Mutating a Nanobody Against a Bacterial DUF3782 Protein

The target was a bacterial DUF3782 domain-containing protein, or possibly one domain of it. The site lay mainly on two loop segments, one around a tryptophan and the other near the C-terminus, with neighboring strands at its edge.

Target sequence: MKFNPFGSKWGDFIEDFVAPAAEWLFKEWGIEIHEVYQQARKWREDGKRIEIDIVGVNSEYIVLIKVSTTLGIDDVKEHLERLAQFREFFPQYGNRKIVGAVAGIVIDEGADKFAYKNGLFVIAQSGESVKILNDPNFKPKLL

Starting nanobody sequence: QVQLVESGGGLVQPGRSLRLSCAASGYTSGLYYMAWYRQAPGKQRELVASILLSGRTNYADSVKGRFTISRDNGKNTVYLQMNSLKPEDTAVYYCNVVIKDYWGQGTQVTVSS

In silico complex, binder last:
Amino acid sequence: MKFNPFGSKWGDFIEDFVAPAAEWLFKEWGIEIHEVYQQARKWREDGKRIEIDIVGVNSEYIVLIKVSTTLGIDDVKEHLERLAQFREFFPQYGNRKIVGAVAGIVIDEGADKFAYKNGLFVIAQSGESVKILNDPNFKPKLL
Amino acid sequence: QVQLVESGGGLVQPGRSLRLSCAASGYTSGLYYMAWYRQAPGKQRELVASILLSGRTNYADSVKGRFTISRDNGKNTVYLQMNSLKPEDTAVYYCNVVIKDYWGQGTQVTVSS
Repeated sequence: MKFNPFGSKWGDFIEDFVAPAAEWLFKEWGIEIHEVYQQARKWREDGKRIEIDIVGVNSEYIVLIKVSTTLGIDDVKEHLERLAQFREFFPQYGNRKIVGAVAGIVIDEGADKFAYKNGLFVIAQSGESVKILNDPNFKPKLL
Repeated sequence: QVQLVESGGGLVQPGRSLRLSCAASGYTSGLYYMAWYRQAPGKQRELVASILLSGRTNYADSVKGRFTISRDNGKNTVYLQMNSLKPEDTAVYYCNVVIKDYWGQGTQVTVSS
């Protein structure tokens, strides 16, 4: 891990680990990502707003990734709310299936199991890269 | 569009073996995460075995040590080797493309003396 006492651990984790890996991380699960965007934000005329840390897109799927330095159950709950709202904010993606993922450098006790139970991929730091923690008894929830 | 065709089911005596095949045809890109499910009469459909493109597998506790899932990527085919069959294994077995939620029509396996 690169140490930068003036930088953001969160920003470094996104830029150096999760975003680069999003291009290939889901392939063995059947999701081949072709486009990756960071910090997708949208504001509506009614004042509502949404922010997604990483969006991976192909012709069939949209993978929404929430990135935390420490991933807690509340972060997972917040992401579940974002997943439910995404299509309302980004109708241009049509009928593509929405897939959820959460990522953490540190994963709090129970956050991973809570995410699995709610159909989300869990991504953790692994050396100089990241990996999906889910076992292949996992069926991702598609929205 | 993908079509899944299961084969290899039948009636067998307890303790015998069967090998199920699931052949995928049509547009087969992205058929990386595959599974076998089964459903006995009056029961919920349950996961039996699954396999990722990498070859990493998972099994239901009730079949560990007896069943083996495998794949031939060159033929777009997934197999389920079922050894030491028991009457409790009687069910319709379904092949599934997990991420796309595509299902075959199923193949009947009956284990009875």

All structures and outcomes described here were computed, not measured. Residues are numbered sequentially along each chain, not by an antibody scheme. Each mutant was made from the running best, initially the starting nanobody, and compared with it.

1. The predicted outcome of R56G for engagement of the target was a large loss. In the binder's CDR2, R56 had formed a salt bridge with target D135, hydrogen-bonded to the backbone of N134 and rested against P136. Glycine has no side chain to do any of this, which probably explains why the mutant could not be placed reliably on the target.

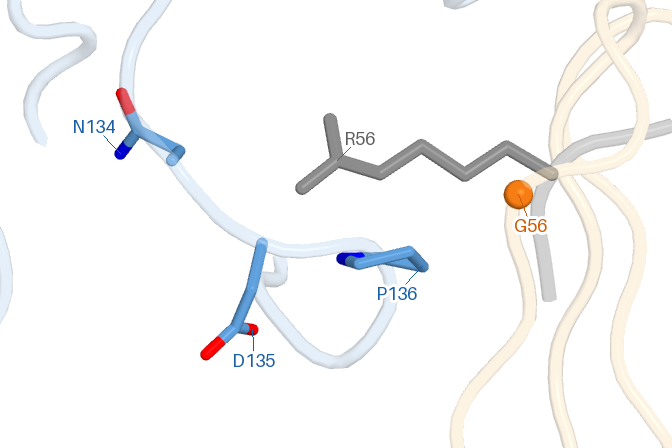
R56G beside target N134, D135 and P136, with the old side chain gray, the new one orange and target residues blue. Throughout, dashed lines are the polar contacts of just the one model drawn; the text follows the consensus of the predictions, so the two can differ.

2. Set against the running best, L53I was predicted to perform far worse. L53, also in CDR2, had lain against target E28, and the mutant had no dependable bound structure. Isoleucine matches leucine in size but branches nearer the backbone, so it may have disturbed the loop. The single contact did not by itself explain so large an effect.

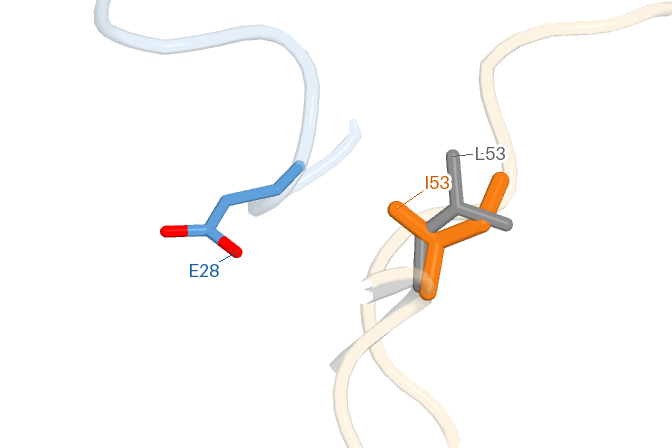
L53I near target E28, laid onto the earlier design's pose.

3. For predicted binding to the target, S54F was very harmful. The CDR2 serine had hydrogen-bonded to target E28. Phenylalanine offers no hydroxyl and brings a bulky nonpolar ring toward an acidic residue, a likely reason that the mutant's placement was uncertain.

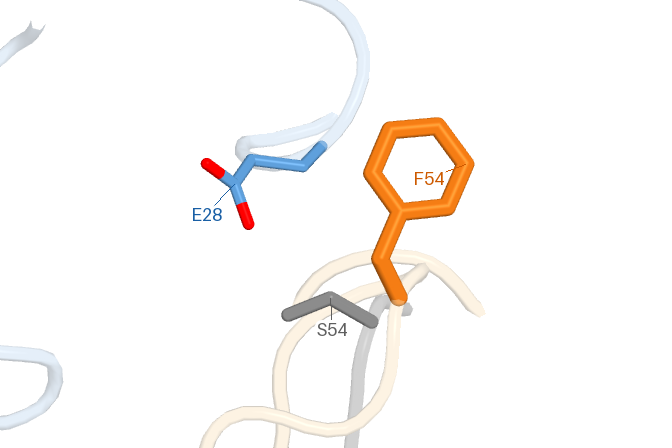
S54F beside target E28.

4. With Y32K/N58T/V98E/I99V, the binder's affinity was expected to fall sharply. Y32 in CDR1 had touched target K27, E28 and G30 and hydrogen-bonded to E32, while N58 in CDR2 had met target P136 and N137. In CDR3, V98 had leaned on target K139, and I99 on G30, I31, Y61 and P140. No convincing complex emerged, and the loss could not be assigned to any one mutation.

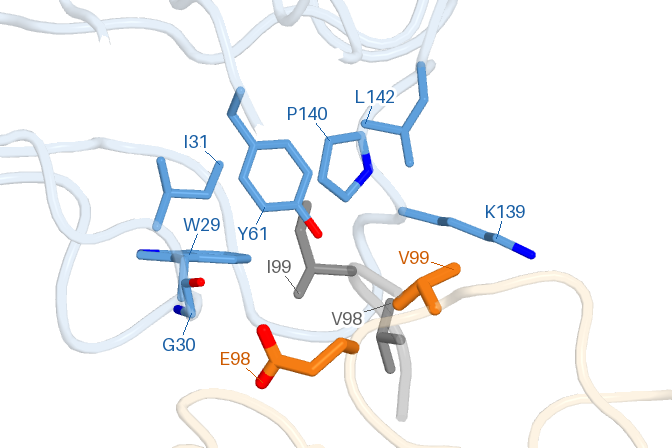
I99V and V98E near target I31, Y61, K139 and P140, laid onto the earlier design's pose.

5. The modelled outcome of N58G was an improvement, and this mutant became the running best. Where asparagine had pressed against target P136 and N137, glycine only grazed that loop. Binder S50 gained hydrogen bonds to the side chain and backbone of target N137, and the backbone of binder Y59 also bonded to N137, although I99 lost touch with target P140. Removing a side chain seems to have let the target loop settle against neighboring polar groups.

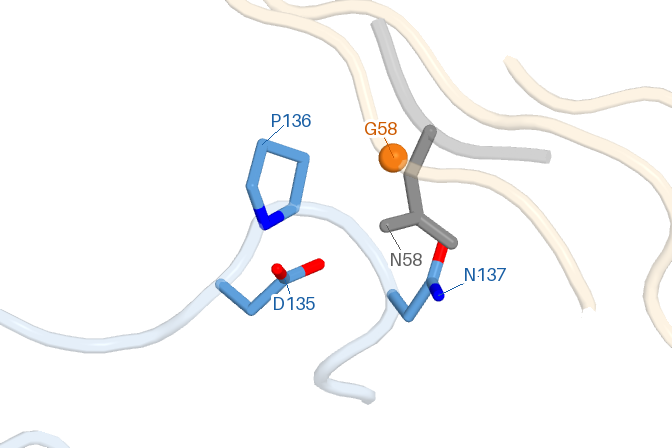
N58G beside target D135, P136 and N137.

6. S54R was predicted to underperform the running best. The serine's hydrogen bond to target E28 disappeared, and arginine scarcely reached that glutamate despite its opposite charge. Together with S54F, this suggested that the position suited a short polar side chain. Complementary charges help only when the geometry lets them meet.

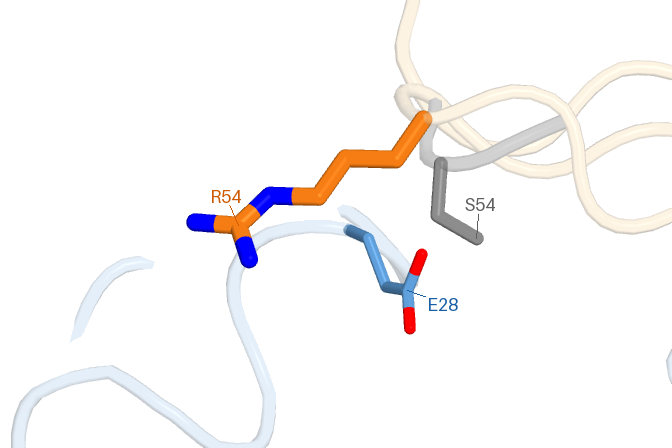
S54R beside target E28.

7. For binding to the target, Y32D/S50T/R56K/I99V was computed to be very harmful, and no reliable complex was obtained. Aspartate put a negative charge where Y32 had bonded to acidic target E32. Threonine added a methyl group where S50 bonded to target P136 and N137, and lysine replaced an arginine that now paired with target E28. Valine shortened the side chain lying against target G30, I31 and Y61. Any of these could have contributed.

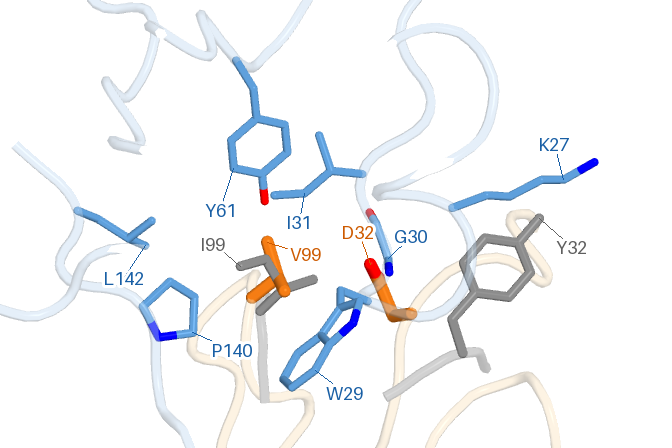
I99V and Y32D with target residues including K27, G30, I31 and Y61.

8. If the binder carried Y33L/L53I/G58E/V98I, its affinity was predicted to drop steeply. Y33 in CDR1 had rested on target W29 and hydrogen-bonded to the backbone of P136 and F138, bonds that a leucine side chain cannot make. Glutamate refilled position 58 near target D135, and isoleucine enlarged the residue beside target K139. The mutant had no well-defined placement, but L53I had been damaging alone, so little could be concluded about the other mutations.

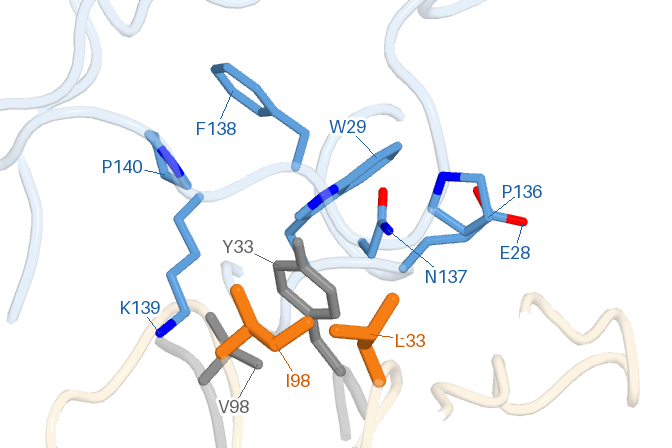
Y33L and V98I with target residues including W29, P136, F138 and K139.

9. The predicted outcome of L52V/I99V was a large loss. Both valines kept their predecessors' partners: target E28, W29 and P136 for position 52 in CDR2, and target G30, I31 and Y61 for position 99. Binder Y33 gained contact with target P140, while Y59 lost its backbone bond to target N137. These modest shifts did not explain the size of the loss, though smaller side chains may have filled the same spaces less snugly.

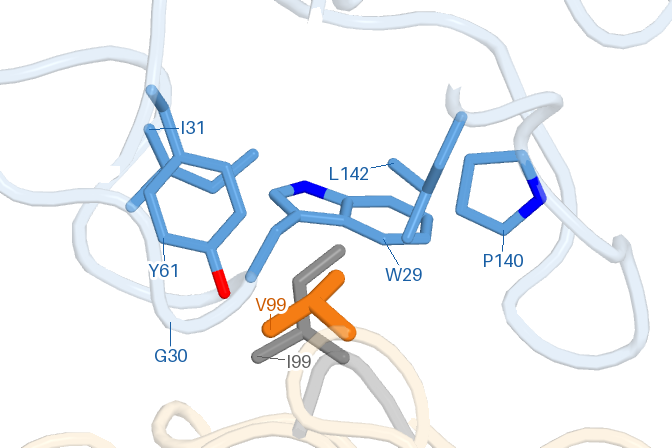
I99V with target residues including G30, I31 and Y61.

10. Y32V was predicted to roughly match the running best and was not carried forward. Valine still touched target G30 but gave up the tyrosine's hydrogen bond to target E32. That bond apparently contributed little, perhaps because water could readily replace it.

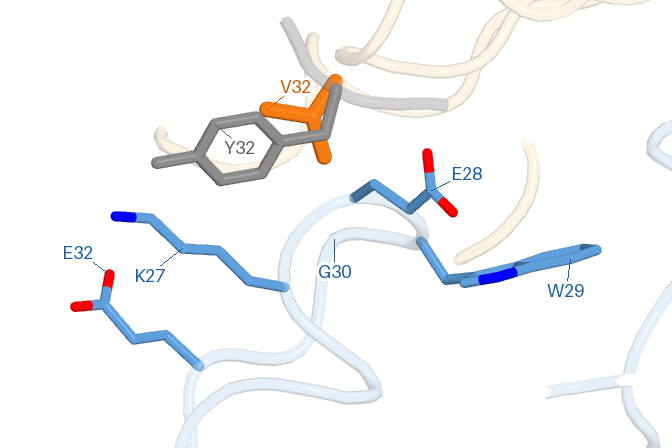
Y32V with target residues including G30 and E32.

11. For modelled binding, Y33F/G58L was harmful. Phenylalanine stayed against target W29 and P136 but, lacking a hydroxyl, lost the bonds to the backbone of P136 and F138. Leucine pressed on target D135, P136 and N137, and the bonds from binder S50 and Y59 to N137 vanished. Binder R56 and D101 gained salt bridges to target D135 and K139, respectively, and I99 regained contact with target P140, but these did not compensate. Either the missing hydroxyl or the added bulk could have been responsible.

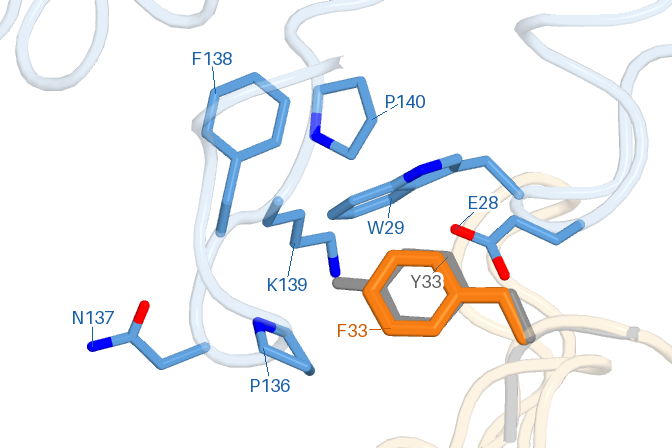
Y33F with target residues including W29, P136 and F138.

12. With Y59E, the binder's affinity was expected to hold about steady, and the running best was retained. This CDR2 position hydrogen-bonded to target N137 through its backbone both before and after the mutation. A main-chain interaction can survive a drastic change of side chain, as it evidently did here.

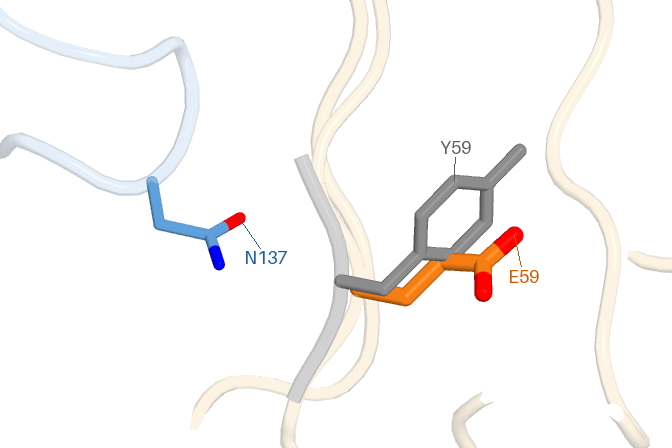
Y59E beside target N137.

13. The computed outcome of S50R/S54D/R56H/I99E was a large loss, and the mutant could not be positioned with confidence. Arginine replaced the small serine against target P136 and N137. Aspartate brought a like charge toward target E28, while histidine, shorter and mostly neutral, was poorly suited to keep R56's salt bridge to that residue. Glutamate placed a charge by target I31 and Y61. Crowding and unfavorable electrostatics were both plausible causes.

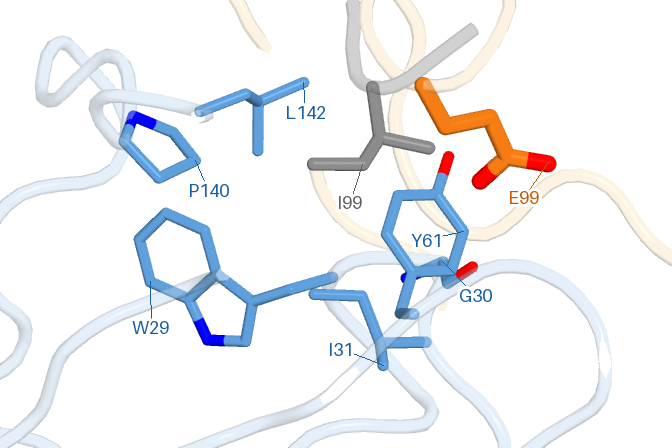
I99E near target G30, I31 and Y61, laid onto the earlier design's pose.

14. L31N/L52I was predicted to outperform the running best and took its place. Position 31 in CDR1 made no lasting target contact with either residue, and I52 kept leucine's partners, target E28, W29 and P136. Elsewhere, binder Y33, framework L47 and L53 gained contacts with target P140, F138 and G30, respectively. Binder Y32 left target G30, and the S50 bond to the target N137 backbone and the Y59 bond to N137 were lost. The interface may have settled into better packing, but neither mutation could be credited alone.

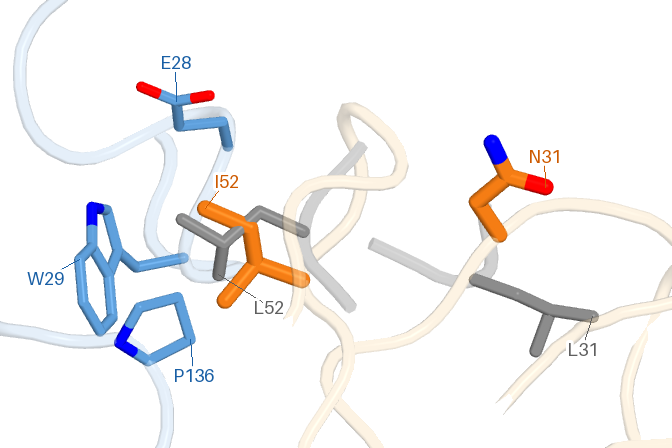
L52I and L31N with target E28, W29 and P136.

15. For predicted binding, S50M/I52L/L53R/I99R was very harmful. Methionine removed the hydroxyl that had bonded to target P136 and N137, and position 52 reverted to leucine. Arginines replaced L53, which had lain on target E28 and G30, and I99, which had lain on target I31, Y61 and P140. No trustworthy complex resulted, possibly because three long side chains could not be accommodated together.

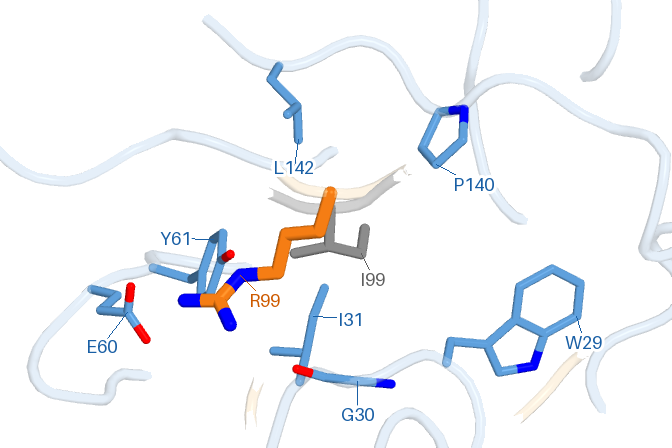
I99R near target I31, Y61 and P140, laid onto the earlier design's pose.

16. If the binder carried Y33S/S50Q, its affinity was expected to fall sharply. Y33 had bonded to the target backbone at P136 and F138, and S50 to the P136 backbone and to N137. The mutant's position on the target was uncertain. Both replacements were polar, but serine may have been too short for the first role and glutamine too long for the second.

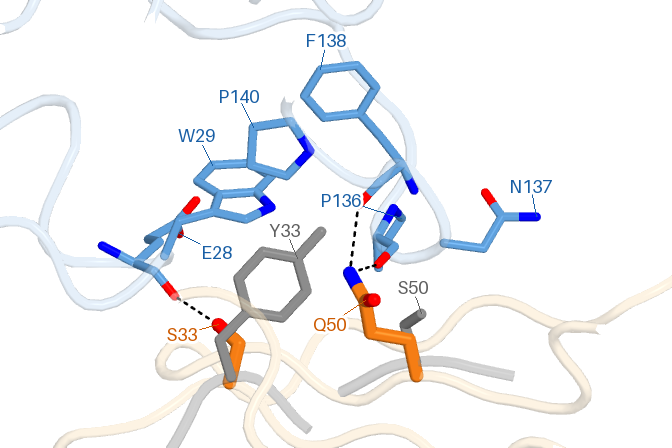
S50Q and Y33S with target residues including W29, P136, N137 and F138.

17. The predicted outcome of Y33Q/L53P/I99S/K100N was an improvement, and all four mutations were kept. Q33 left target P140 but preserved the W29 contact and the bonds to the P136 and F138 backbone, so an aromatic ring was not required. P53 lay against target E28, W29 and G30 and may have stiffened CDR2. In CDR3, S99 gave up isoleucine's packing and only brushed target Y61, K97 and L142, while N100 traded lysine's salt bridge to target E60 for a hydrogen bond to K97. Binder R56 again paired with target E28, the S54 backbone bonded to the E28 backbone, and Y59 recovered its bond to target N137. Binder L47 lost contact with target F138, and S50 lost its P136 packing and N137 bond. The gain could be attributed only to the set as a whole.

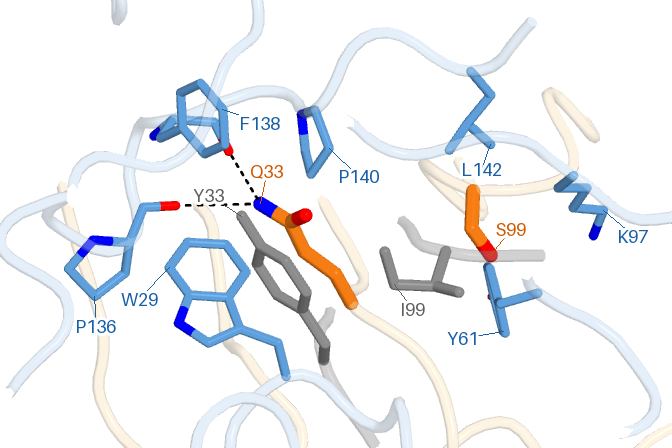
Y33Q and I99S with target residues including W29, Y61, P136 and F138.

The best design overall was L31N/Y33Q/L52I/L53P/N58G/I99S/K100N. It was predicted to engage the target far better than the starting nanobody, with moderate confidence in the modelled interface.

Final nanobody sequence: QVQLVESGGGLVQPGRSLRLSCAASGYTSGNYQMAWYRQAPGKQRELVASIIPSGRTGYADSVKGRFTISRDNGKNTVYLQMNSLKPEDTAVYYCNVVSNDYWGQGTQVTVSS

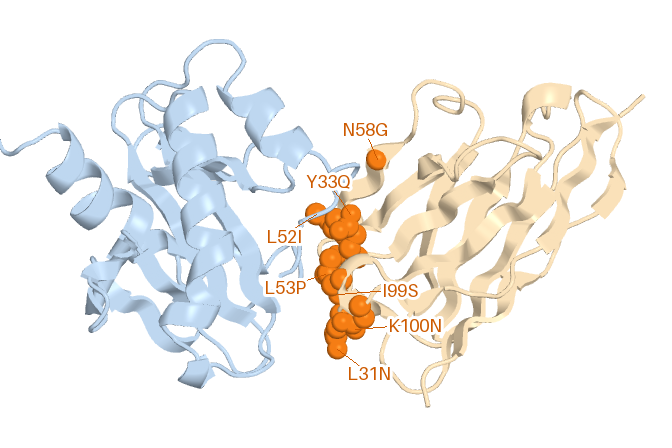
The final complex, with the target pale blue, the binder pale orange and side chains that differ from the start as orange spheres.

The predictions favored a binder that joined the target's E28–G30 loop to its P136–F138 stretch. At binder position 33, they favored a side chain long and polar enough to bond to the target backbone, as tyrosine and glutamine did. Isoleucine or leucine at 52 covered target W29 and P136, with proline or leucine at 53 against target E28. Small serines suited 50 and 54, arginine at 56 supplied a salt bridge, and glycine at 58 appeared to leave room for target N137. Positions 32 and 59 each tolerated a very different side chain, and hydrophobic packing at 99 was dispensable in the final combination, where asparagine at 100 reached target K97.

The clearest things to avoid were glycine at 56, isoleucine at 53 and bulky residues at 54. The predictions also disfavored larger side chains at 50 and 58, nonpolar or very short ones at 33, and charged ones at 99, although that evidence came only from combined mutations.